The target was elongation factor P hydroxylase, a bacterial enzyme. Its site in this work consisted mostly of loops, along with a short strand and parts of helices, and was rich in acidic and aromatic side chains.

Target sequence: MPERAAPTSAELERVFADCFGEEFRTVLEGGGEEPLYVPSSRPDISPHRIVYRADYFASALHEVAHWCLAGAERRTREDYGYWYAPDGRSADQQSEFERVEARPQALEWIFSDACDFAFHLSADNLEGGFAPSETFEAAVHAARTHLLEAGLPARAARFRGALRVAFGAPDR

The starting binder was a 116-residue nanobody: EVQLVESGGGLVQAGGSLRLFCAASGFTVSRYFIAWLRQAPGKRREWVALIINGGDTYYADSVKDRFTISRDNAKNTVSLQMNSLKPEDTAIYFCARVYRFKVYLWGQGTQVTVSS

Structure prediction before any mutation:
Amino acid sequence: MPERAAPTSAELERVFADCFGEEFRTVLEGGGEEPLYVPSSRPDISPHRIVYRADYFASALHEVAHWCLAGAERRTREDYGYWYAPDGRSADQQSEFERVEARPQALEWIFSDACDFAFHLSADNLEGGFAPSETFEAAVHAARTHLLEAGLPARAARFRGALRVAFGAPDR
Amino acid sequence: EVQLVESGGGLVQAGGSLRLFCAASGFTVSRYFIAWLRQAPGKRREWVALIINGGDTYYADSVKDRFTISRDNAKNTVSLQMNSLKPEDTAIYFCARVYRFKVYLWGQGTQVTVSS
């Protein structure tokens, strides 16, 4: 067989919809100039929306990783957990990014592996193109190990399984 | 065309007040997270204040209780009221469209200088 074509964000949207569309009344959609979560006040009429950037597969996985970690109360709020409480430590805002991003990026990595898609760490862009620190790389690695050993959160485990079926080779 | 334009910067004495304005064009400010950031000479750019779609606000510790971010949806603007200004508040102030510690649209910046 020819080598499988690269996975697309449209395929990812369908996998997400199959997993979560009905139960969580949530849709994954591209075309954003930037990512954004938009809760619905009437999920019985229109779903909550996870908007990712353009058609970028990595952006979509990143947003789903954050969504899988957000609790039920946070998923009803527009800020669901990242900008809602910057701790205000102005002297070291890079360390705050690394503290809150380690677990989501570890999940993004696990999802990327399930899709046979290359994972790259993301840094903030306050200084433009700022590379991730060695401390952050270690934190993401440790979080990934912990998630794989302790078990993924329920939605993350379901999504990982669905990704393997849709994109990955079974058991290989 | 999508842009943010800051205004209201200037020279002010320590202890004084100043109000900055951020005018948006090409998009509706109430649909996005809007932040004020600042950069003092020779220092890294730092986050100052944030207003989210629903109107909740958040502040860096260094400006908490002195600065107030607010939004005027009718004028499609975000503003920053700065009270009890200190020399260390001297910086170029930027408004920005942000999400999860990343900036997706920068304004040009406006200079604030606080004299002792």
């Amino acid at each position: 067989m020819p080598e499988r074509a690269a996975p697309t964000s449209a395929e990812l949207e369908r996998v997400f919809a199959d997993c979560f569309g009905e139960e969580f009344r949530t849709v994954l959609e591209g075309g954003g100039e930037e990512p954004l979560y938009v809760p619905s006040s009437r999920p019985d009429i229109s779903p909550h929306r996870i908007v990712y950037r353009a058609d970028y597969f990595a952006s979509a996985l990143h947003e789903v990783a954050h969504w899988c970690l957000a609790g039920a109360e946070r998923r009803t709020r527009e800020d669901y957990g990242y900008w809602y409480a910057p701790d205000g430590r102005s002297a070291d805002q890079q360390s705050e990014f690394e503290r809150v991003e380690a677990r989501p990026q570890a999940l993004e990595w696990i999802f990327s592996d399930a899709c046979d898609f290359a994972f790259h760490l993301s840094a903030d862009n306050l200084e433009g193109g700022f590379a991730p620190s060695e401390t952050f790389e270690a934190a993401v690695h440790a979080a990934r190990t912990h998630l794989l050993e302790a078990g993924l959160p329920a939605r993350a485990a379901r999504f990982r399984g669905a990704l393997r079926v849709a994109f990955g080779a079974p058991d290989r | 065309e999508v842009q943010l334009v800051e205004s209201g910067g200037g020279l002010v004495q320590a202890g004084g007040s100043l109000r900055l304005f951020c005018a948006a064009s090409g998009f509706t400010v109430s649909r996005y997270f809007i932040a004020w950031l600042r950069q003092a000479p020779g220092k890294r750019r730092e986050w100052v204040a944030l207003i989210i779609n629903g109107g909740d606000t958040y502040y860096a510790d260094s400006v908490k209780d002195r600065f107030t971010i607010s939004r005027d949806n009718a004028k499609n603007t975000v503003s920053l009221q700065m009270n009890s200004l200190k020399p260390e508040d001297t910086a170029i102030y930027f408004c920005a469209r942000v999400y999860r510690f990343k900036v997706y649209l920068w304004g040009q910046g406006t200079q604030v200088t606080v004299s002792s």

Residues are numbered sequentially along each chain, not by an antibody scheme. Each candidate was made from the template, the best design up to that point. All structures and binding outcomes were computed, and none was measured.

The first candidate carried Y104→N in CDR3, where the tyrosine had rested against target residues E34, P35 and R53. In the prediction, it seemed to bind far less strongly than the template. No reliable pose emerged, but a small amide probably could not cover the surface that the ring had covered.

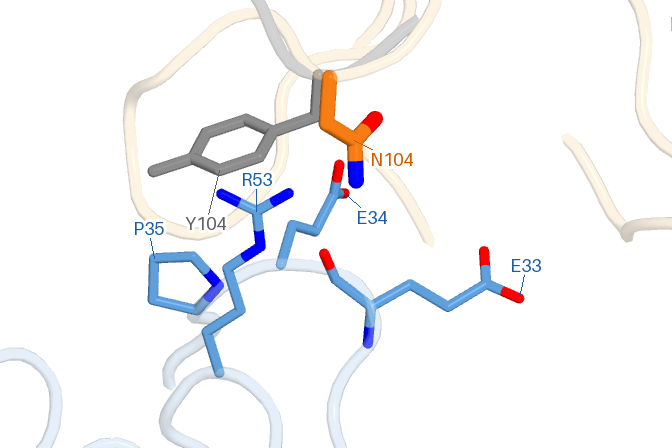
Y104→N laid onto the template's pose, with the old side chain in gray, the new one in orange and target residues E33, E34, P35 and R53 in blue. Dashes in these pictures mark polar contacts in a single prediction; the text goes by what most predictions agree on, which may be fewer bonds.

Y104→E put an acid in place of the same ring, beside the target's E34, P35 and R53. This candidate was expected to come out far behind the template. Its placement was uncertain. Glutamate might have paired with the target's R53, but it also brought negative charge near E34, and the missing ring was the simplest explanation for both results.

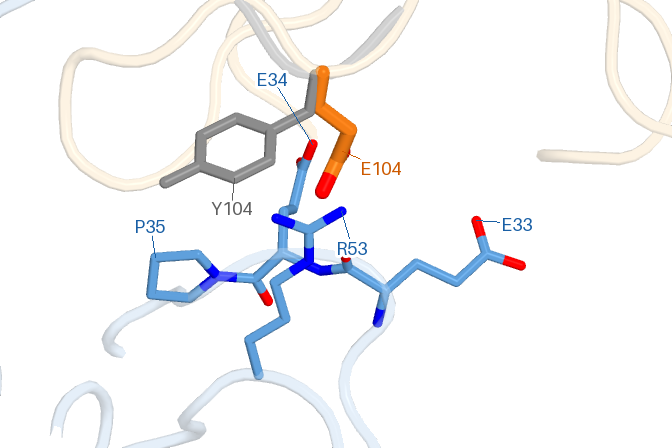
Y104→E laid onto the template's pose, with target residues E33, E34, P35 and R53.

In CDR1, Y32→Q replaced a tyrosine that lay against the target's E34. The predicted result was a large loss in affinity. The model did not settle on a bound arrangement. Glutamine can still form hydrogen bonds, so the loss may have reflected a need for a flat, rigid ring.

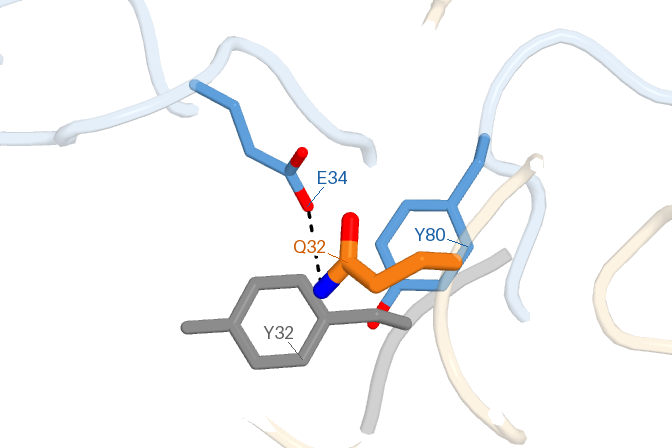
Y32→Q with target residues E34 and Y80.

The next candidate combined Y99→L and K102→T in CDR3. The tyrosine had touched the target's P35 and L36 and hydrogen-bonded to its Y37 backbone, while the lysine had leaned on the target's D124. The modelled complex held together less tightly than the template's. Its contacts could not be assigned reliably. Leucine lacks the hydroxyl for that hydrogen bond, a plausible cost, but the effects of the two mutations could not be separated.

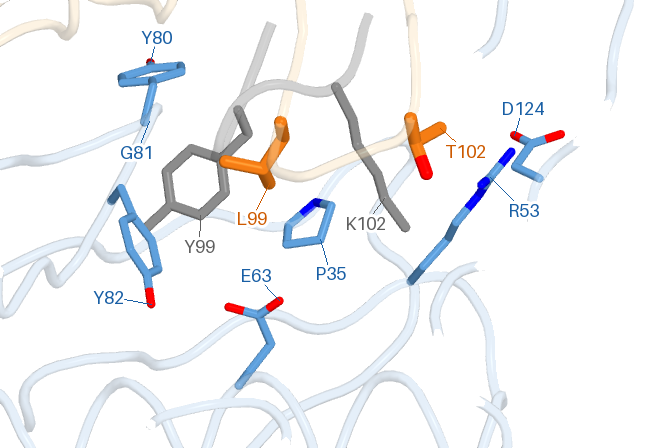
Y99→L and K102→T with target residues including P35, E63, Y82 and D124.

I52→M altered a CDR2 isoleucine that had no lasting contact with the target. The mutation was predicted to leave the nanobody better able to bind. Methionine reached the target's E78 and W83, probably because its unbranched chain is longer and more flexible. Elsewhere, binder W47 picked up target L126, while binder V98 lost touch with target W83. This candidate became the template.

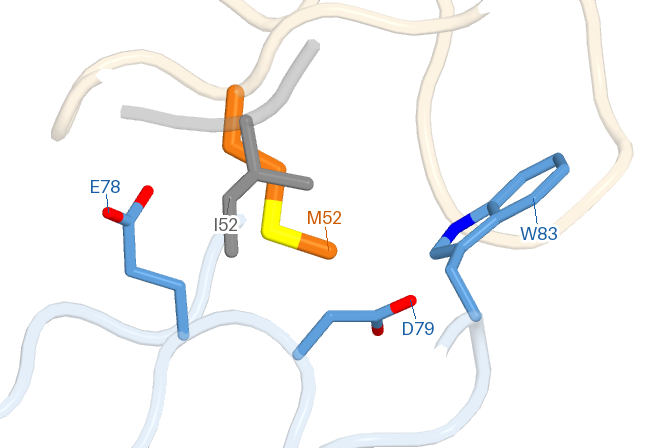
I52→M with target residues E78, D79 and W83.

R100→Y replaced a CDR3 arginine that, in the new template, formed salt bridges with the target's E63 and D79 and lay against its H66 and Y82. The change hurt predicted binding badly. No dependable pose was found. A neutral ring cannot form salt bridges, which suggested that this acidic spot favored a positive charge.

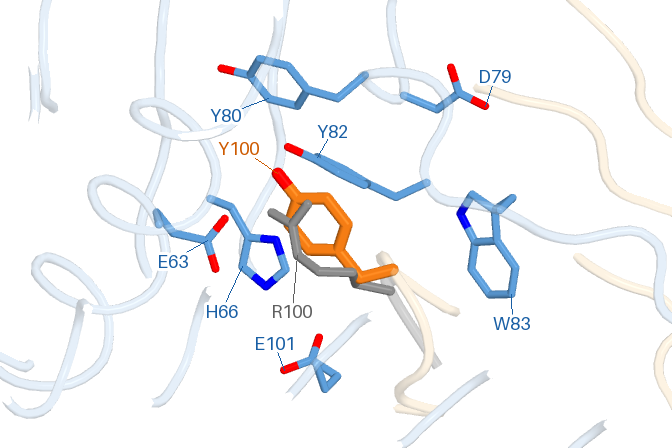
R100→Y with target residues including E63, H66, D79 and Y82.

Y104→N was then tried with M52 in place, the tyrosine still resting on the target's E34, P35 and R53. By the computation, this candidate seemed to bind much more weakly than the template. It again lacked a trustworthy pose, so the added CDR2 contacts apparently did not make the ring dispensable.

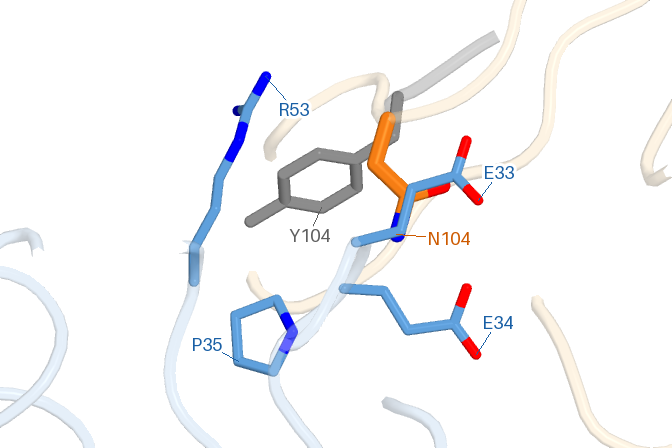
Y104→N with target residues E33, E34, P35 and R53.

R97→G removed a CDR3 side chain that formed salt bridges with the target's E33 and E34. The candidate was expected to fall far behind the template, and it could not be placed with confidence. Losing the charge pairs was the likely cause, though glycine may also have loosened the base of the loop.

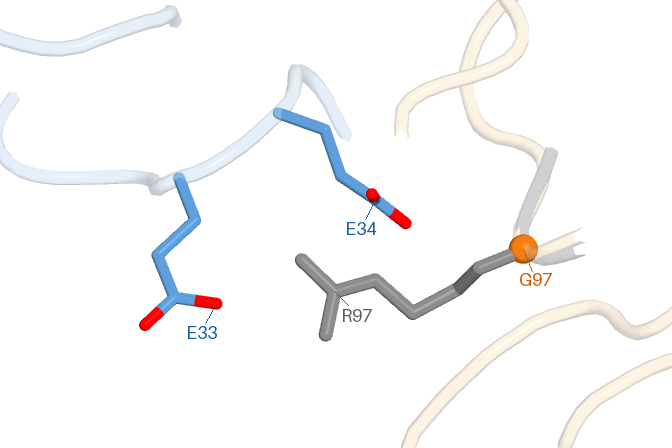
R97→G laid onto the template's pose, with target residues E33 and E34.

L50→I and Y99→W came together. The CDR2 leucine had touched the target's W83. The tyrosine had lain against the target's P35, L36 and D79, with hydrogen bonds to D79 and the Y37 backbone. The computed outcome was a steep loss in affinity.

Isoleucine kept the W83 contact. Tryptophan kept the tyrosine's packing partners and added Y37, but traded its hydrogen bonds for one to target E63. Binder R44 gained a hydrogen bond to target Q94, while binder Y32 lost one to target E33 and binder M52 left target E78. The bulkier ring may have shifted the interface, although a part for L50→I could not be excluded.

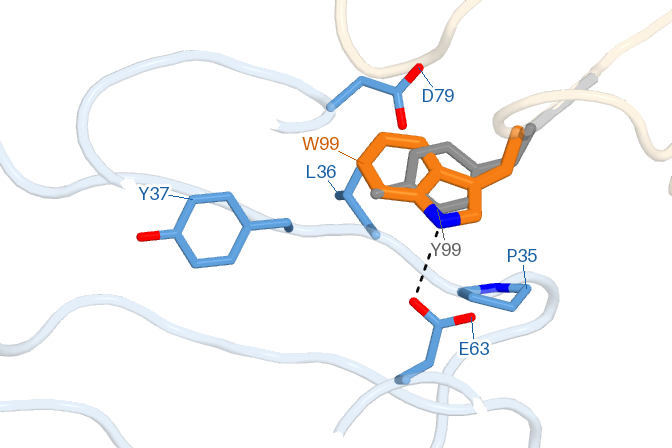
Y99→W with target residues P35, L36, Y37, E63 and D79.

Another candidate paired N53→A in CDR2 with R100→N. The asparagine had made a backbone hydrogen bond with target E78, and the arginine had paired with the target's E63 and D79 while touching its H66 and Y82. This complex was predicted to be far less tight than the template's. Its geometry remained unresolved. As with R100→Y, the lost charge was a likely cause, but the alanine's share was unknown.

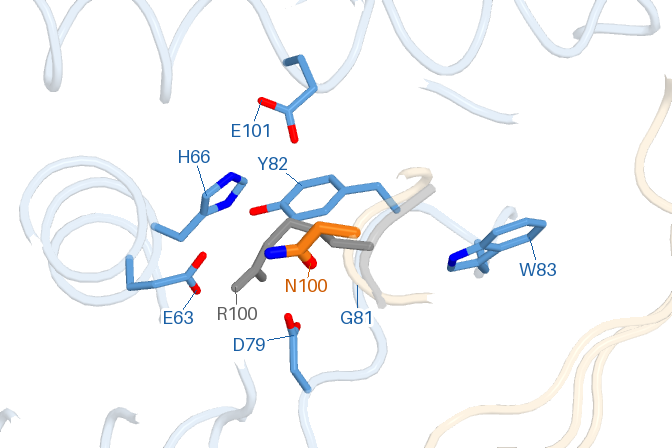
R100→N with target residues including E63, H66, D79 and Y82.

N53→R changed only the asparagine with the backbone hydrogen bond to target E78. In the model, it left the nanobody better able to bind. The arginine kept that bond and also lay against target L36, while binder W47 and F101 both gained contact with target Y84. Its long chain probably supplied extra packing, and its charge may have suited the acidic surroundings, though no salt bridge appeared. The template now carried I52→M and N53→R.

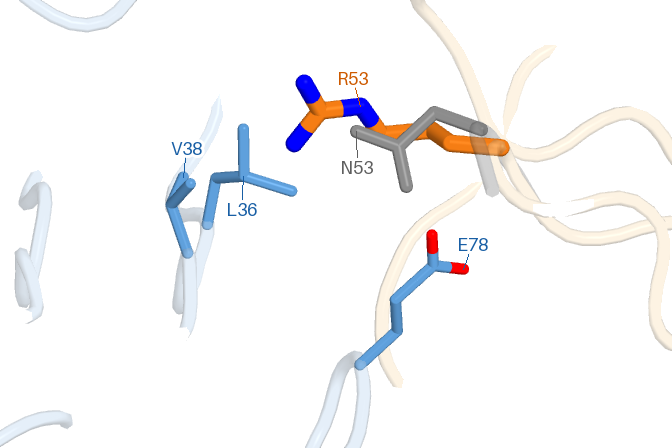
N53→R with target residues L36, V38 and E78.

Y32→H and Y58→R replaced two tyrosines, the first lying against target E34 and the second, in CDR2, against target W83. Together the changes helped predicted binding. Histidine formed a hydrogen bond with E34, and arginine kept the contact with W83. A compact ring able to donate a hydrogen bond plausibly suited the glutamate, but neither mutation was tried alone, so neither could take the credit. Both joined the template.

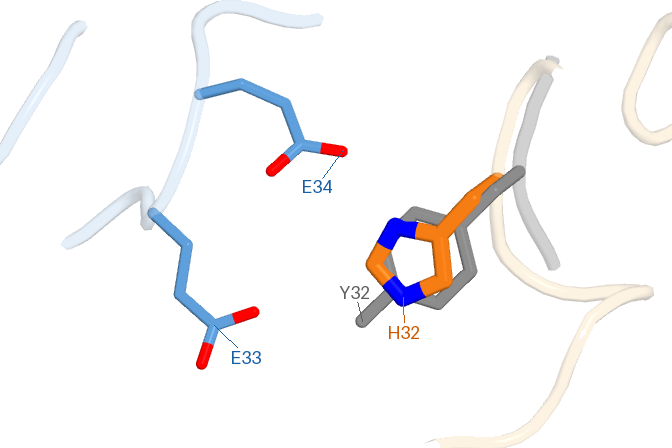
Y32→H with target residues E33 and E34.

F101→R replaced a CDR3 phenylalanine nestled among the target's Y84, E96, F97, V100 and E101. In the prediction, the candidate seemed to bind less strongly than the template. Arginine touched the target's Y82, Y84 and F97 and hydrogen-bonded to its Q93 backbone, but no longer met E96, V100 or E101. Binder W47 lost contact with target Y84, and binder R100 lost its packing against target D79 and its backbone hydrogen bond with Y84. Despite the nearby acids, this patch apparently preferred a hydrophobic ring.

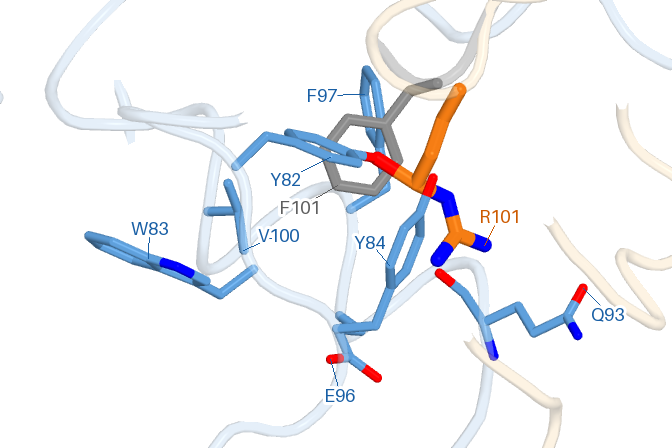
F101→R with target residues including Y82, Y84, Q93, F97 and V100.

Y99→R changed the tyrosine that lay along the target's P35, L36 and D79 and hydrogen-bonded to D79 and the Y37 backbone. The candidate was expected to come out far behind the template.

Arginine kept those packing partners, formed a salt bridge with D79 and bonded to the backbone of P35 instead of Y37. Binder H32 gained packing and a hydrogen bond with target E33, and binder R53 exchanged its backbone bond with target E78 for a salt bridge. Meanwhile, binder M52 and W47 lost target E78 and L126, respectively. The new charge pairs apparently could not make up for the tyrosine's particular fit.

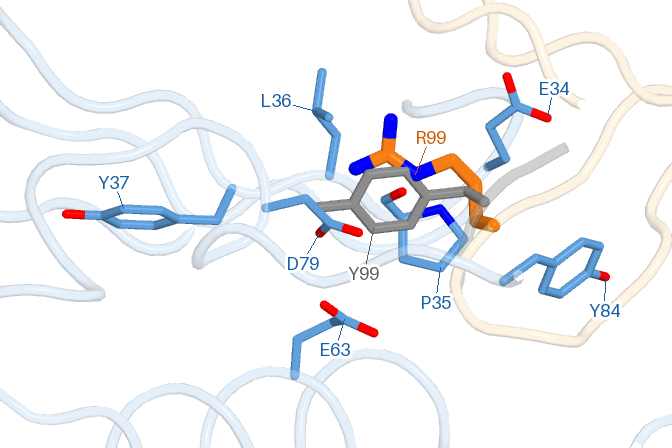
Y99→R with target residues including P35, L36, Y37 and D79.

H32→A trimmed away the ring that hydrogen-bonded to target E34. The result was a large loss in computed affinity. Alanine only grazed E34, and binder R100 lost its packing against target D79. Taken with the glutamine result, this suggested that the position needed a ring able to reach the glutamate.

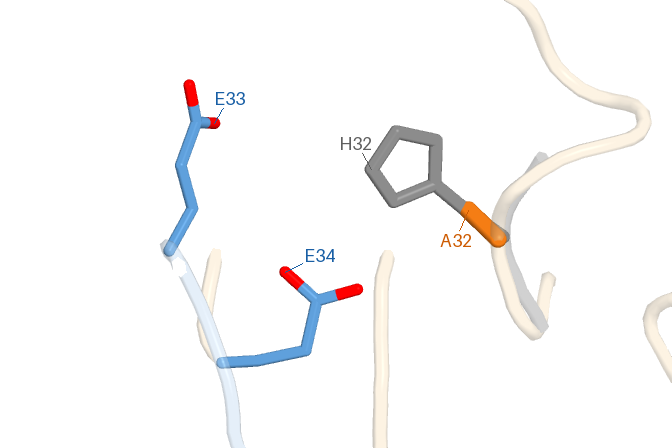
H32→A with target residues E33 and E34.

The best design overall carried Y32→H, I52→M, N53→R and Y58→R. It was predicted to bind far better than the starting nanobody, and its interface was modelled with confidence.

Final sequence: EVQLVESGGGLVQAGGSLRLFCAASGFTVSRHFIAWLRQAPGKRREWVALIMRGGDTRYADSVKDRFTISRDNAKNTVSLQMNSLKPEDTAIYFCARVYRFKVYLWGQGTQVTVSS

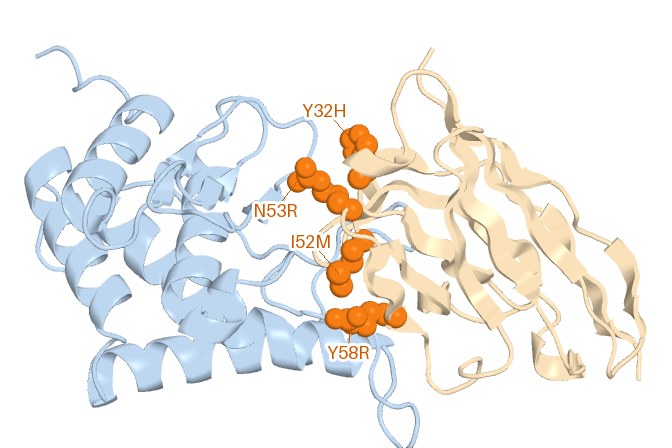
The whole final complex, with the target in pale blue, the binder in pale orange and the side chains that differ from the start as orange spheres.

The predictions favored a binder whose CDR3 carried the interface with a mix of charges and rings. They called for arginine at binder positions 97 and 100, facing the target's E33 and E34 and its E63 and D79, respectively. They also favored tyrosine at 99 for packing and hydrogen bonding, phenylalanine at 101 against the target's F97 and V100, and tyrosine at 104 against its E34, P35 and R53. Binder framework residues, including R45 and W47, added contacts around target L126 but were never varied.

The predicted gains came from CDR1 and CDR2: a flexible methionine at 52 reaching target E78, a long arginine at 53 reaching target L36, and histidine at 32 together with arginine at 58. The predictions argued against removing the rings at 32 and 104, neutralizing the CDR3 arginines, or replacing the aromatics at 99 and 101 with arginine. Even on this acidic site, added positive charge was a poor substitute for a well-fitted CDR3 ring.